# Redesigning a minibinder against an ACT domain-containing protein

The target is an ACT domain-containing protein from Steroidobacteraceae.

Target sequence: MQVGNAAALRLKAVVEADPGALVRVLQFFQARNLIPRSVASERLGDEYLQIQIELDPTELADDGFRIVVSKINELPIVLAAVACD

Starting binder sequence: SREEERRIAERLEAIRERFAAVIDPVRRRGGSPAEAREIIARYRRARREAIRALLAELERERQQ

Backbone model:
């Protein structure tokens, strides 16, 4: 029995490197009243940004997380968003 | 490394360009709008899977 060993919900997104890109991704979380446990971004060359987001599993069920990833994938500036282990 | 990041960005750009190259022939060939949407959706899914693989490679290299 694993108590207190809930895995964090993590996703990675690759987006176009634009100053507004990070804001648009984070606005999705603001709209759902979610505060990410962590947010990190790094450039991949000059044209792309990798964004890593970690969410608290006590605040979002697996179905809710799948919806979050799916909605981020629908954003025009997002090339891909994927759940991570 | 800076060089490795540049190579990954080049692979990302190649994937993006291949998606754009699929769109024009699908529109030009005709067929129903529903068939066109299905082909585009399938290609977007393949693009996402390719990018997932790239991100997994990057993660493995960072953990060495």
């Amino acid at each position: 029995m694993q108590v207190g060993n809930a895995a964090a919900l993590r996703l990675k997104a690759v987006v176009e490197a634009d100053p507004g890109a990070l804001v648009r991704v984070l606005q999705f979380f603001q709209a759902r009243n979610l505060i990410p446990r962590s947010v990190a971004s790094e450039r991949l060359g000059d044209e792309y940004l990798q964004i890593q987001i970690e969410l608290d599993p006590t605040e979002l069920a697996d179905d809710g997380f799948r919806i979050v990833v799916s909605k981020i994938n629908e954003l025009p500036i997002v090339l891909a968003a994927v759940a991570c282990d | 490394s800076r060089e490795e990041e540049r190579r990954i960005a080049e692979r990302l750009e190649a994937i993006r360009e291949r998606f754009a190259a699929v769109i024009d022939p699908v529109r030009r060939r005709g067929g129903s709008p529903a068939e066109a949407r299905e082909i585009i959706a399938r290609y977007r899914r393949a693009r996402r899977e390719a990018i997932r693989a790239l991100l997994a490679e990057l993660e493995r290299e960072r953990q060495q």

All structures and effects on binding described here are computed predictions, not measurements.

## Step 1: p.Arg16Thr

Were the binder to take on p.Arg16Thr, the predicted result would be essentially unchanged binding. In helix 1, Arg16 forms a salt bridge with target Glu16, whereas the shorter, neutral threonine hydrogen-bonds to target Tyr48. Elsewhere, target Arg10 gains a salt bridge with binder Glu59 but also comes near the like charge of binder Arg62. These exchanges may cancel out. The starting sequence remains the working design.

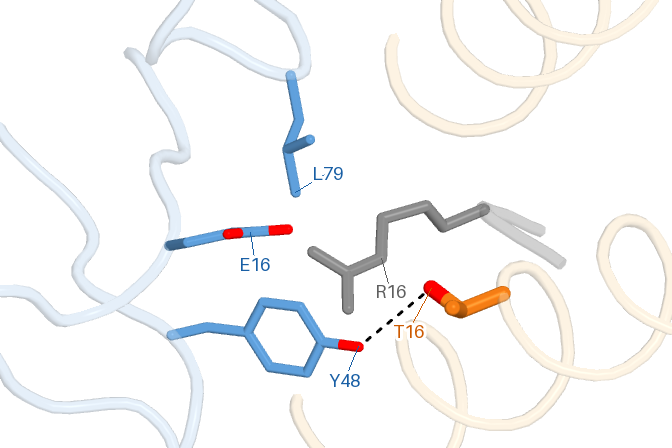
The p.Arg16Thr site, with the old side chain gray, the new one orange, and target Glu16, Tyr48 and Leu79 blue. The close-ups each come from a single predicted structure, whose polar contacts are dashed; the text goes by what most predictions agree on, which may be fewer bonds.

## Step 2: p.Arg48Lys

If p.Arg48Lys is made, binding is predicted to be better. In helix 2, Arg48 rests against target Ala80. Lysine keeps that contact, adds packing against target Asn73, and hydrogen-bonds to the target backbone at Asn73, Val78 and Leu79. Its compact ammonium group may fit among backbone carbonyls more easily than arginine's broad guanidinium. Lys48 enters the working design.

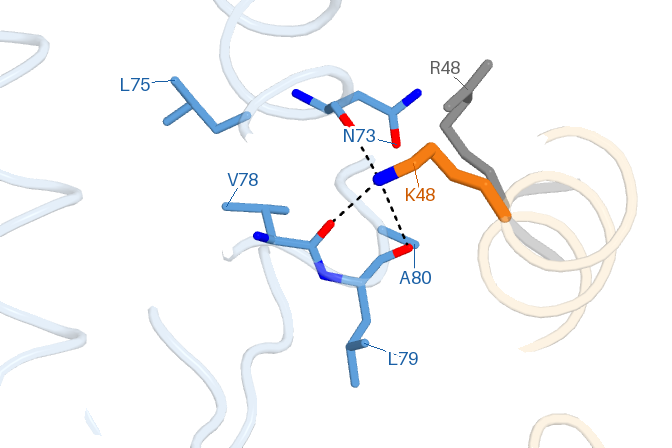
The p.Arg48Lys site near target Asn73, Val78, Leu79 and Ala80, with the old binder overlaid on the new pose.

## Step 3: p.Glu5Arg, p.Leu54Tyr and p.Arg62Glu

With p.Glu5Arg, p.Leu54Tyr and p.Arg62Glu together, the modelled interaction benefits. In helix 1, Glu5 sits near the like charge of target Glu42; arginine makes a salt bridge there and still touches target Leu44. In helix 2, Leu54 has no steady partner, but tyrosine reaches target Leu44 and Gln50, hydrogen-bonding to the latter. Arg62 only grazes target Asp85, whereas glutamate pairs with target Arg10 and Lys12.

The pose also shifts, and binder Arg47 gains a salt bridge with target Glu16. Better charge matching and added packing are both plausible causes, but no single substitution can take the credit. All three are kept.

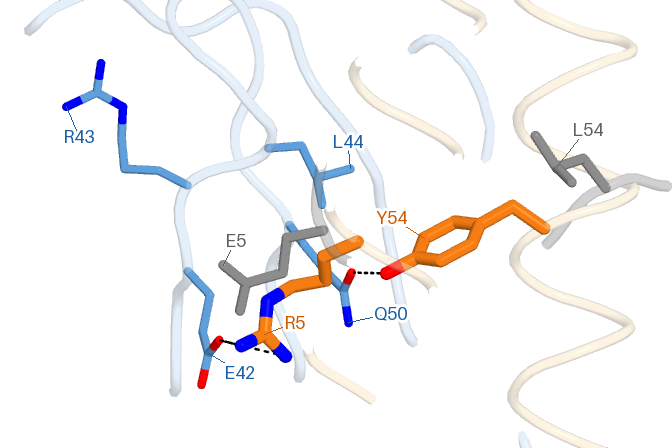
Substitutions p.Glu5Arg and p.Leu54Tyr beside target Glu42, Leu44 and Gln50.

## Step 4: p.Lys48Asp

Were the binder to take on p.Lys48Asp, a large loss of binding would be expected. Lys48 donates hydrogen bonds to the backbone of target Val78 and Leu79. Aspartate is short, negative and unable to donate them, which may be why the variant cannot be placed reliably on the target. Lys48 stays.

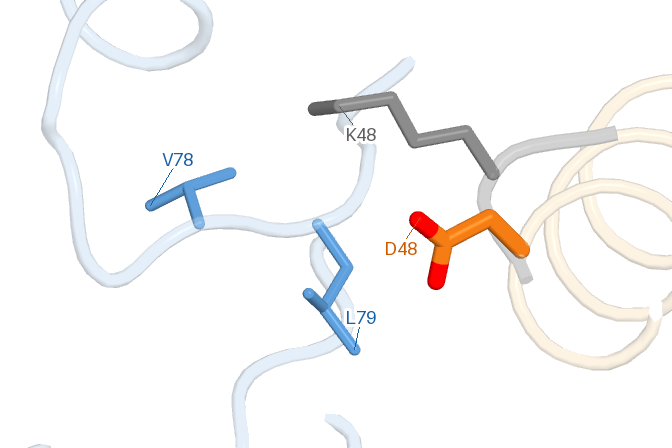
The p.Lys48Asp site with target Val78 and Leu79.

## Step 5: p.Ile51Ala

If p.Ile51Ala is made, binding is expected to improve. Ile51, in helix 2, lies against target Val14, Leu79 and Ala80, and alanine retains the first two. Binder Tyr54 now reaches target Val14 and binder Leu55 reaches target Ala13, although helix 1 loses packing against target Leu44. A smaller side chain may let helix 2 settle closer to the target's strands. Ala51 is carried forward.

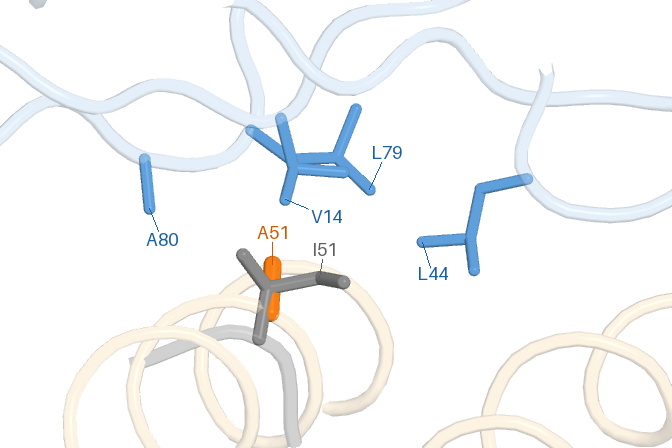
The p.Ile51Ala site with target Val14, Leu44, Leu79 and Ala80.

## Step 6: p.Leu55Phe

The computed interaction between the target and the p.Leu55Phe variant suffers badly. Leu55, in helix 2, nestles among target Lys12, Ala13, Val14, Ala80 and Val82. With phenylalanine, no dependable binding arrangement emerges. Both residues are hydrophobic, so the rigid ring is probably too large or poorly shaped for this spot. Leu55 stays.

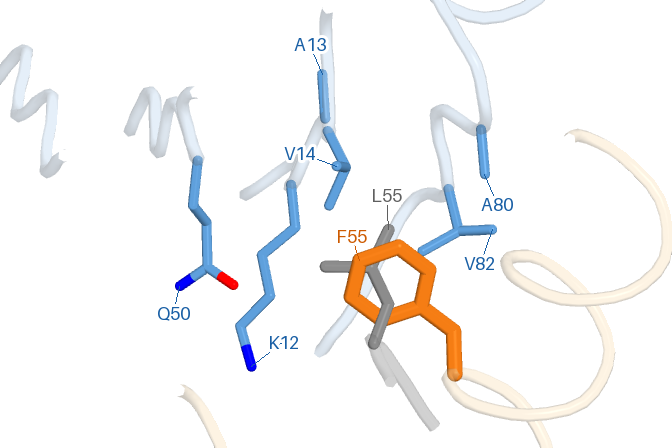
The p.Leu55Phe site among target Lys12, Ala13, Val14, Ala80 and Val82.

## Step 7: p.Arg52Leu

Were the binder to adopt p.Arg52Leu, the predicted result would be improved binding. Either side chain contacts target Ala80 from helix 2, but leucine may suit that small nonpolar partner better because it brings no charge. Elsewhere, binder Arg5 pairs with target Glu42 and, along with binder Ile8, returns to target Leu44. Binder Lys48 loses its hydrogen bond to target Val78. Leu52 joins the working design.

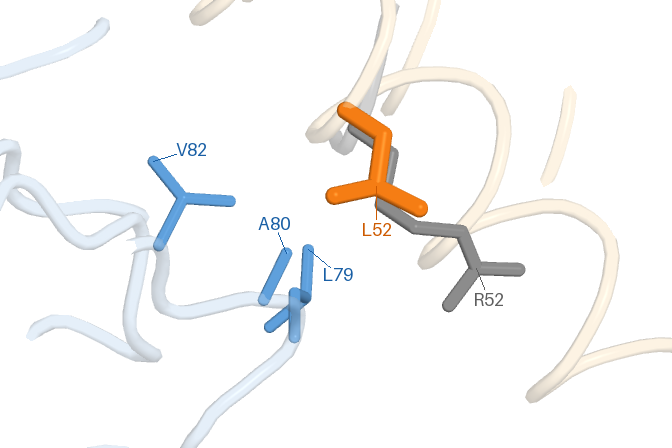
The p.Arg52Leu site with target Leu79, Ala80 and Val82.

## Step 8: p.Lys48Met

If p.Lys48Met is made, binding is predicted to be far poorer. By now Lys48 only brushes target Asn73, Leu79 and Ala80, and methionine brushes the last two. Binder Arg5 and Ile8 lose their hold on the target's Glu42 and Leu44 patch. Methionine is similar in length but neutral, so charge may matter, though such faint local contacts do not explain the size of the loss. Lys48 stays.

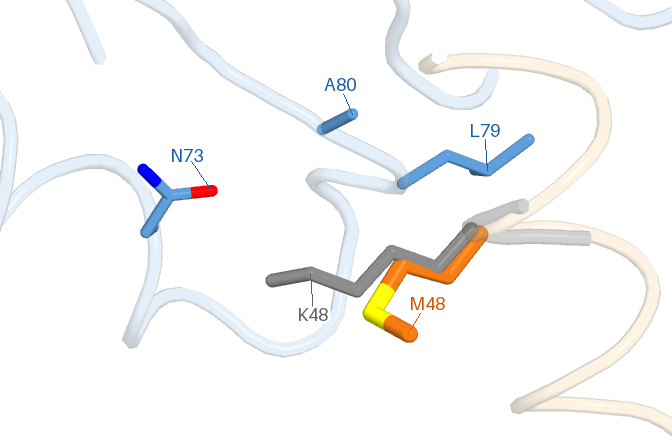
The p.Lys48Met site with target Asn73, Leu79 and Ala80.

## Step 9: p.Tyr43Val

The modelled interaction with the p.Tyr43Val variant suffers greatly. Tyr43, in helix 2, only skims target Tyr48, and valine makes no lasting contact. Binder Arg5 and Ile8 again lose their contacts. Direct contact explains little here; perhaps the ring supports the binder's own fold, or beta-branched valine weakens the helix. Tyr43 is retained.

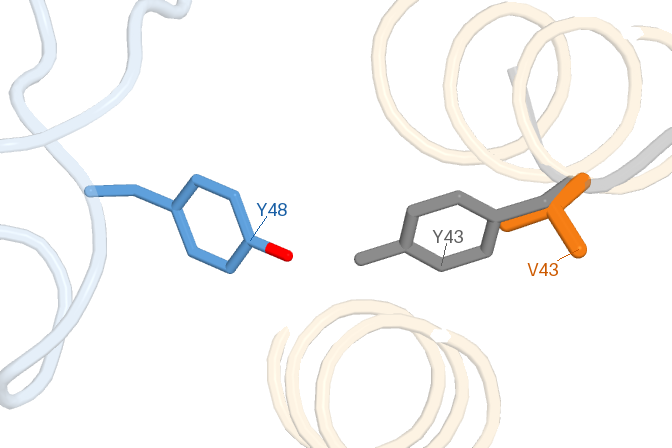
The p.Tyr43Val site with target Tyr48.

## Step 10: p.Arg5Gly, p.Ala9Glu and p.Glu62Leu

Were the binder to take on p.Arg5Gly, p.Ala9Glu and p.Glu62Leu, the computed result would be a large loss of binding. Gly5 gives up the salt bridge to target Glu42, and Leu62 gives up those to target Arg10 and Lys12. In helix 1, position 9 trades alanine's contact with target Leu44 for packing against target Gly45 and Tyr48 and hydrogen bonds to the backbone of target Asp46 and Glu47. The lost charge pairs may outweigh these gains, and glycine may loosen the helix, but the effects cannot be separated. None is kept.

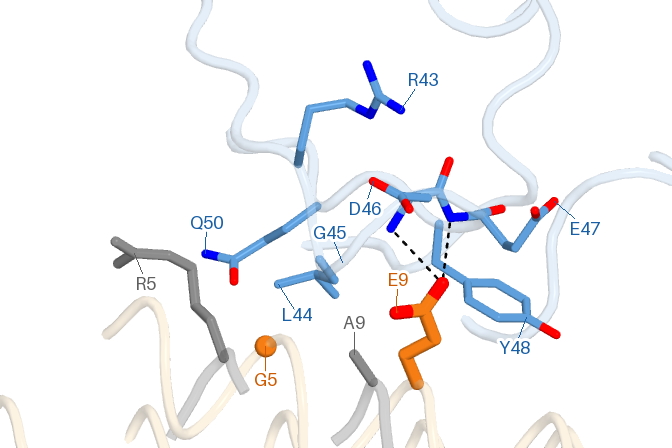
Substitutions p.Ala9Glu and p.Arg5Gly beside the target stretch from Arg43 to Tyr48.

## Step 11: p.Ala51Glu

If p.Ala51Glu is made, binding is expected to be much poorer. Ala51 faces target Val14, and the variant finds no convincing placement. Glutamate would probably crowd this close approach and bury a charge against nonpolar surface. Ala51 stays.

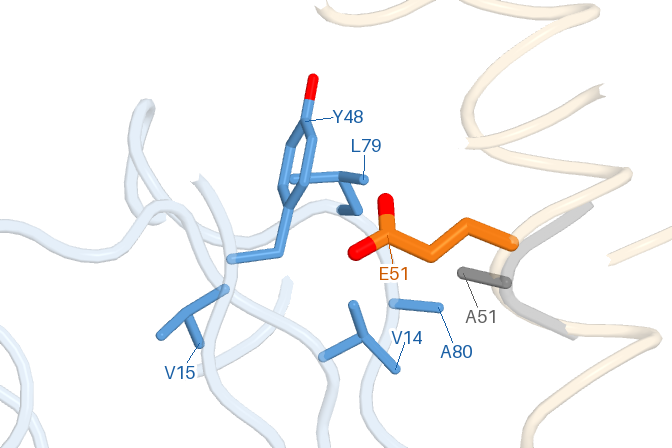
The p.Ala51Glu variant overlaid on the earlier pose, near target Val14, Leu79 and Ala80.

## Step 12: p.Tyr54Trp

The predicted interaction with the p.Tyr54Trp variant suffers. Tryptophan preserves tyrosine's contacts with target Val14, Leu44 and Gln50, including the hydrogen bond, and adds target Tyr48. However, binder Ile8 and Ala9 leave target Leu44, and binder Arg2 replaces Arg5 as the partner of target Glu42. The larger ring may gain its extra contact by displacing helix 1. Tyr54 is retained.

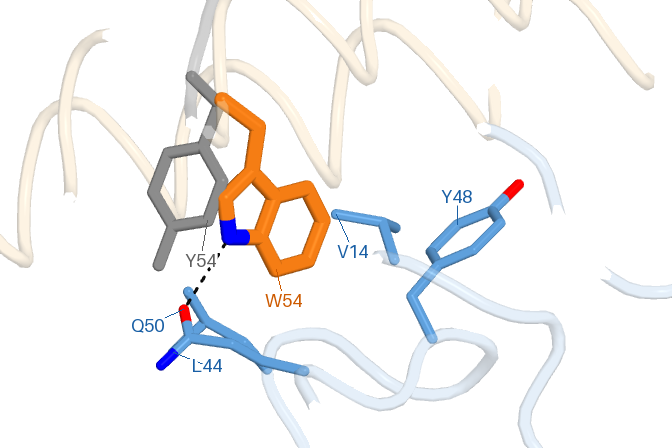
The p.Tyr54Trp site with target Val14, Leu44, Tyr48 and Gln50.

## Step 13: p.Lys48Tyr

Were the binder to adopt p.Lys48Tyr, a loss of binding would be expected. Tyrosine rests against target Ala80, which lysine only grazes, but binder Arg5 and Ile8 again lose their grip. The added packing apparently cannot make up for that change or for the missing charge. The working design is unchanged.

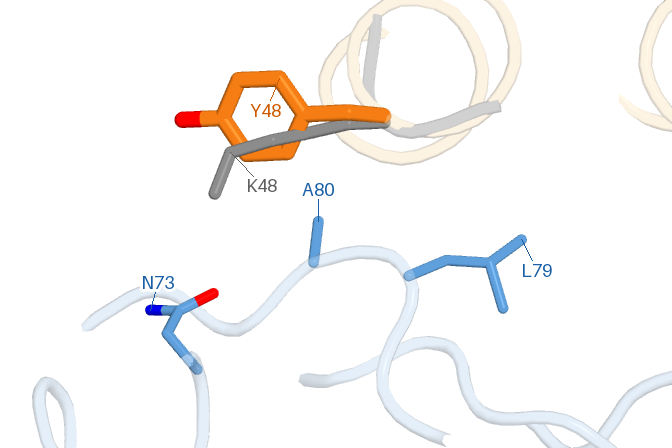
The binder's p.Lys48Tyr site with target Asn73, Leu79 and Ala80.

## Step 14: p.Leu12Phe, p.Tyr54Glu and p.Leu55Val

If p.Leu12Phe, p.Tyr54Glu and p.Leu55Val are made together, predicted binding is far poorer. Leu12, in helix 1, ordinarily contacts target Tyr48 and Leu79, while binder Tyr54 and Leu55 cover the surface around target Val14. The variant yields no trustworthy complex. Extra bulk at 12, a charge at 54 or shorter reach at 55 could each disrupt packing, and none is isolated. All are discarded.

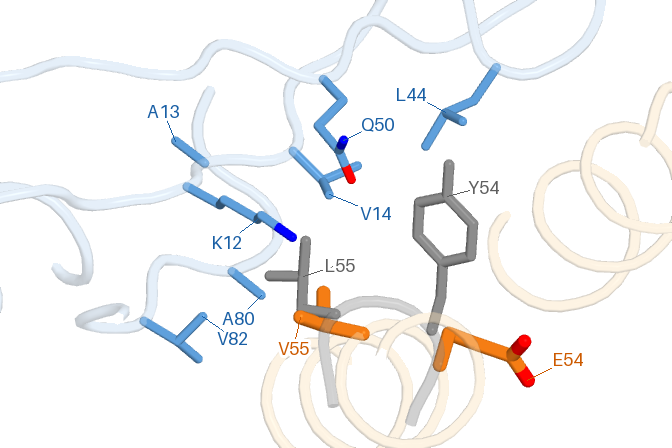
Substitutions p.Leu55Val and p.Tyr54Glu near target Val14, Leu44, Gln50 and Val82.

## Step 15: p.Tyr43Glu

The computed interaction with the p.Tyr43Glu variant suffers. The light touch on target Tyr48 disappears, as does the salt bridge between binder Arg5 and target Glu42. Both replacements for Tyr43 remove its ring, consistent with a structural role, and glutamate may cost less than valine because it suits a helix better. Tyr43 stays.

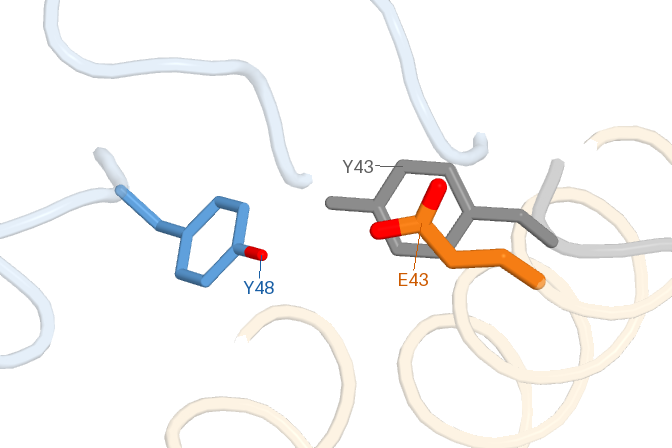
The p.Tyr43Glu site with target Tyr48.

## Step 16: p.Lys48Arg

Were the binder to revert through p.Lys48Arg, the predicted result would be weaker binding. Arginine hydrogen-bonds to target Asn73, which lysine only brushes, yet binder Arg5 and Ile8 lose their contacts once more. Together with step 2, this suggests that shape matters here as well as charge. Lys48 is kept.

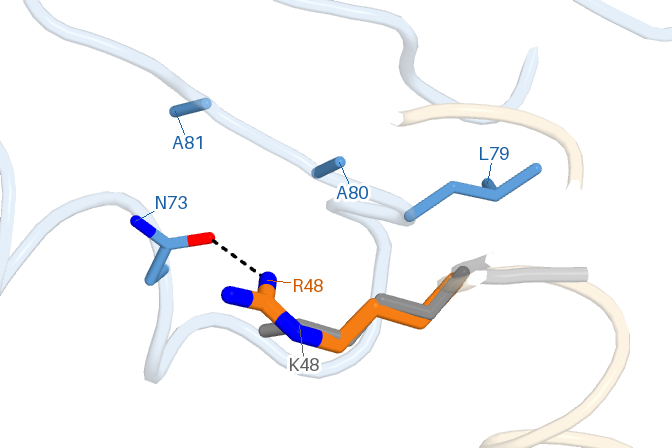
The p.Lys48Arg site with target Asn73, Leu79, Ala80 and Ala81.

## The final design and what the predictions favor

The best design is the one reached in step 7, which is predicted to bind far better than the start. It carries p.Glu5Arg, p.Arg48Lys, p.Ile51Ala, p.Arg52Leu, p.Leu54Tyr and p.Arg62Glu.

Final binder sequence: SREERRRIAERLEAIRERFAAVIDPVRRRGGSPAEAREIIARYRRARKEAALAYLAELEREEQQ

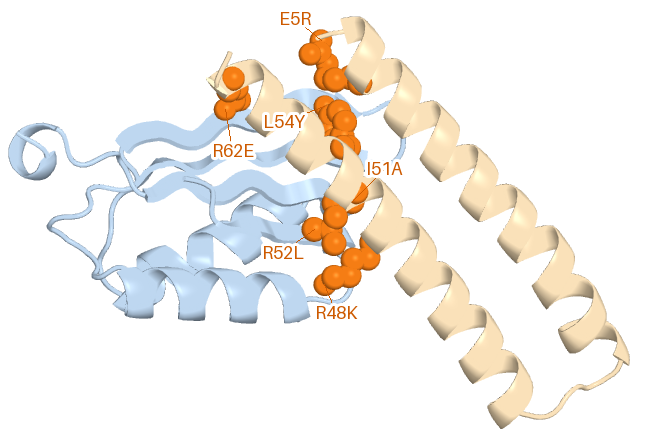
The final complex, with the target pale blue, the binder pale orange and the changed side chains as orange spheres.

The predictions favor a closely fitted, largely nonpolar face on helix 2, covering the target around Val14, Ala80 and Val82. On the binder, that means a small alanine at 51, leucines at 52 and 55, and a tyrosine at 54 that also hydrogen-bonds to target Gln50. From helix 1, Ile8, Ala9 and Leu12 extend the packing to target Leu44, Tyr48 and Leu79.

Around this core, they favor complementary charges: binder Arg5 and Arg47 opposite target Glu42 and Glu16, and binder Glu59 and Glu62 opposite target Arg10 and Lys12. They also prefer binder Lys48 and Tyr43 to every alternative tried, despite their faint contacts. They disfavor bulk or negative charge at binder position 51, a larger ring at 54, an aromatic ring at 55, and acidic residues at 43 or 48.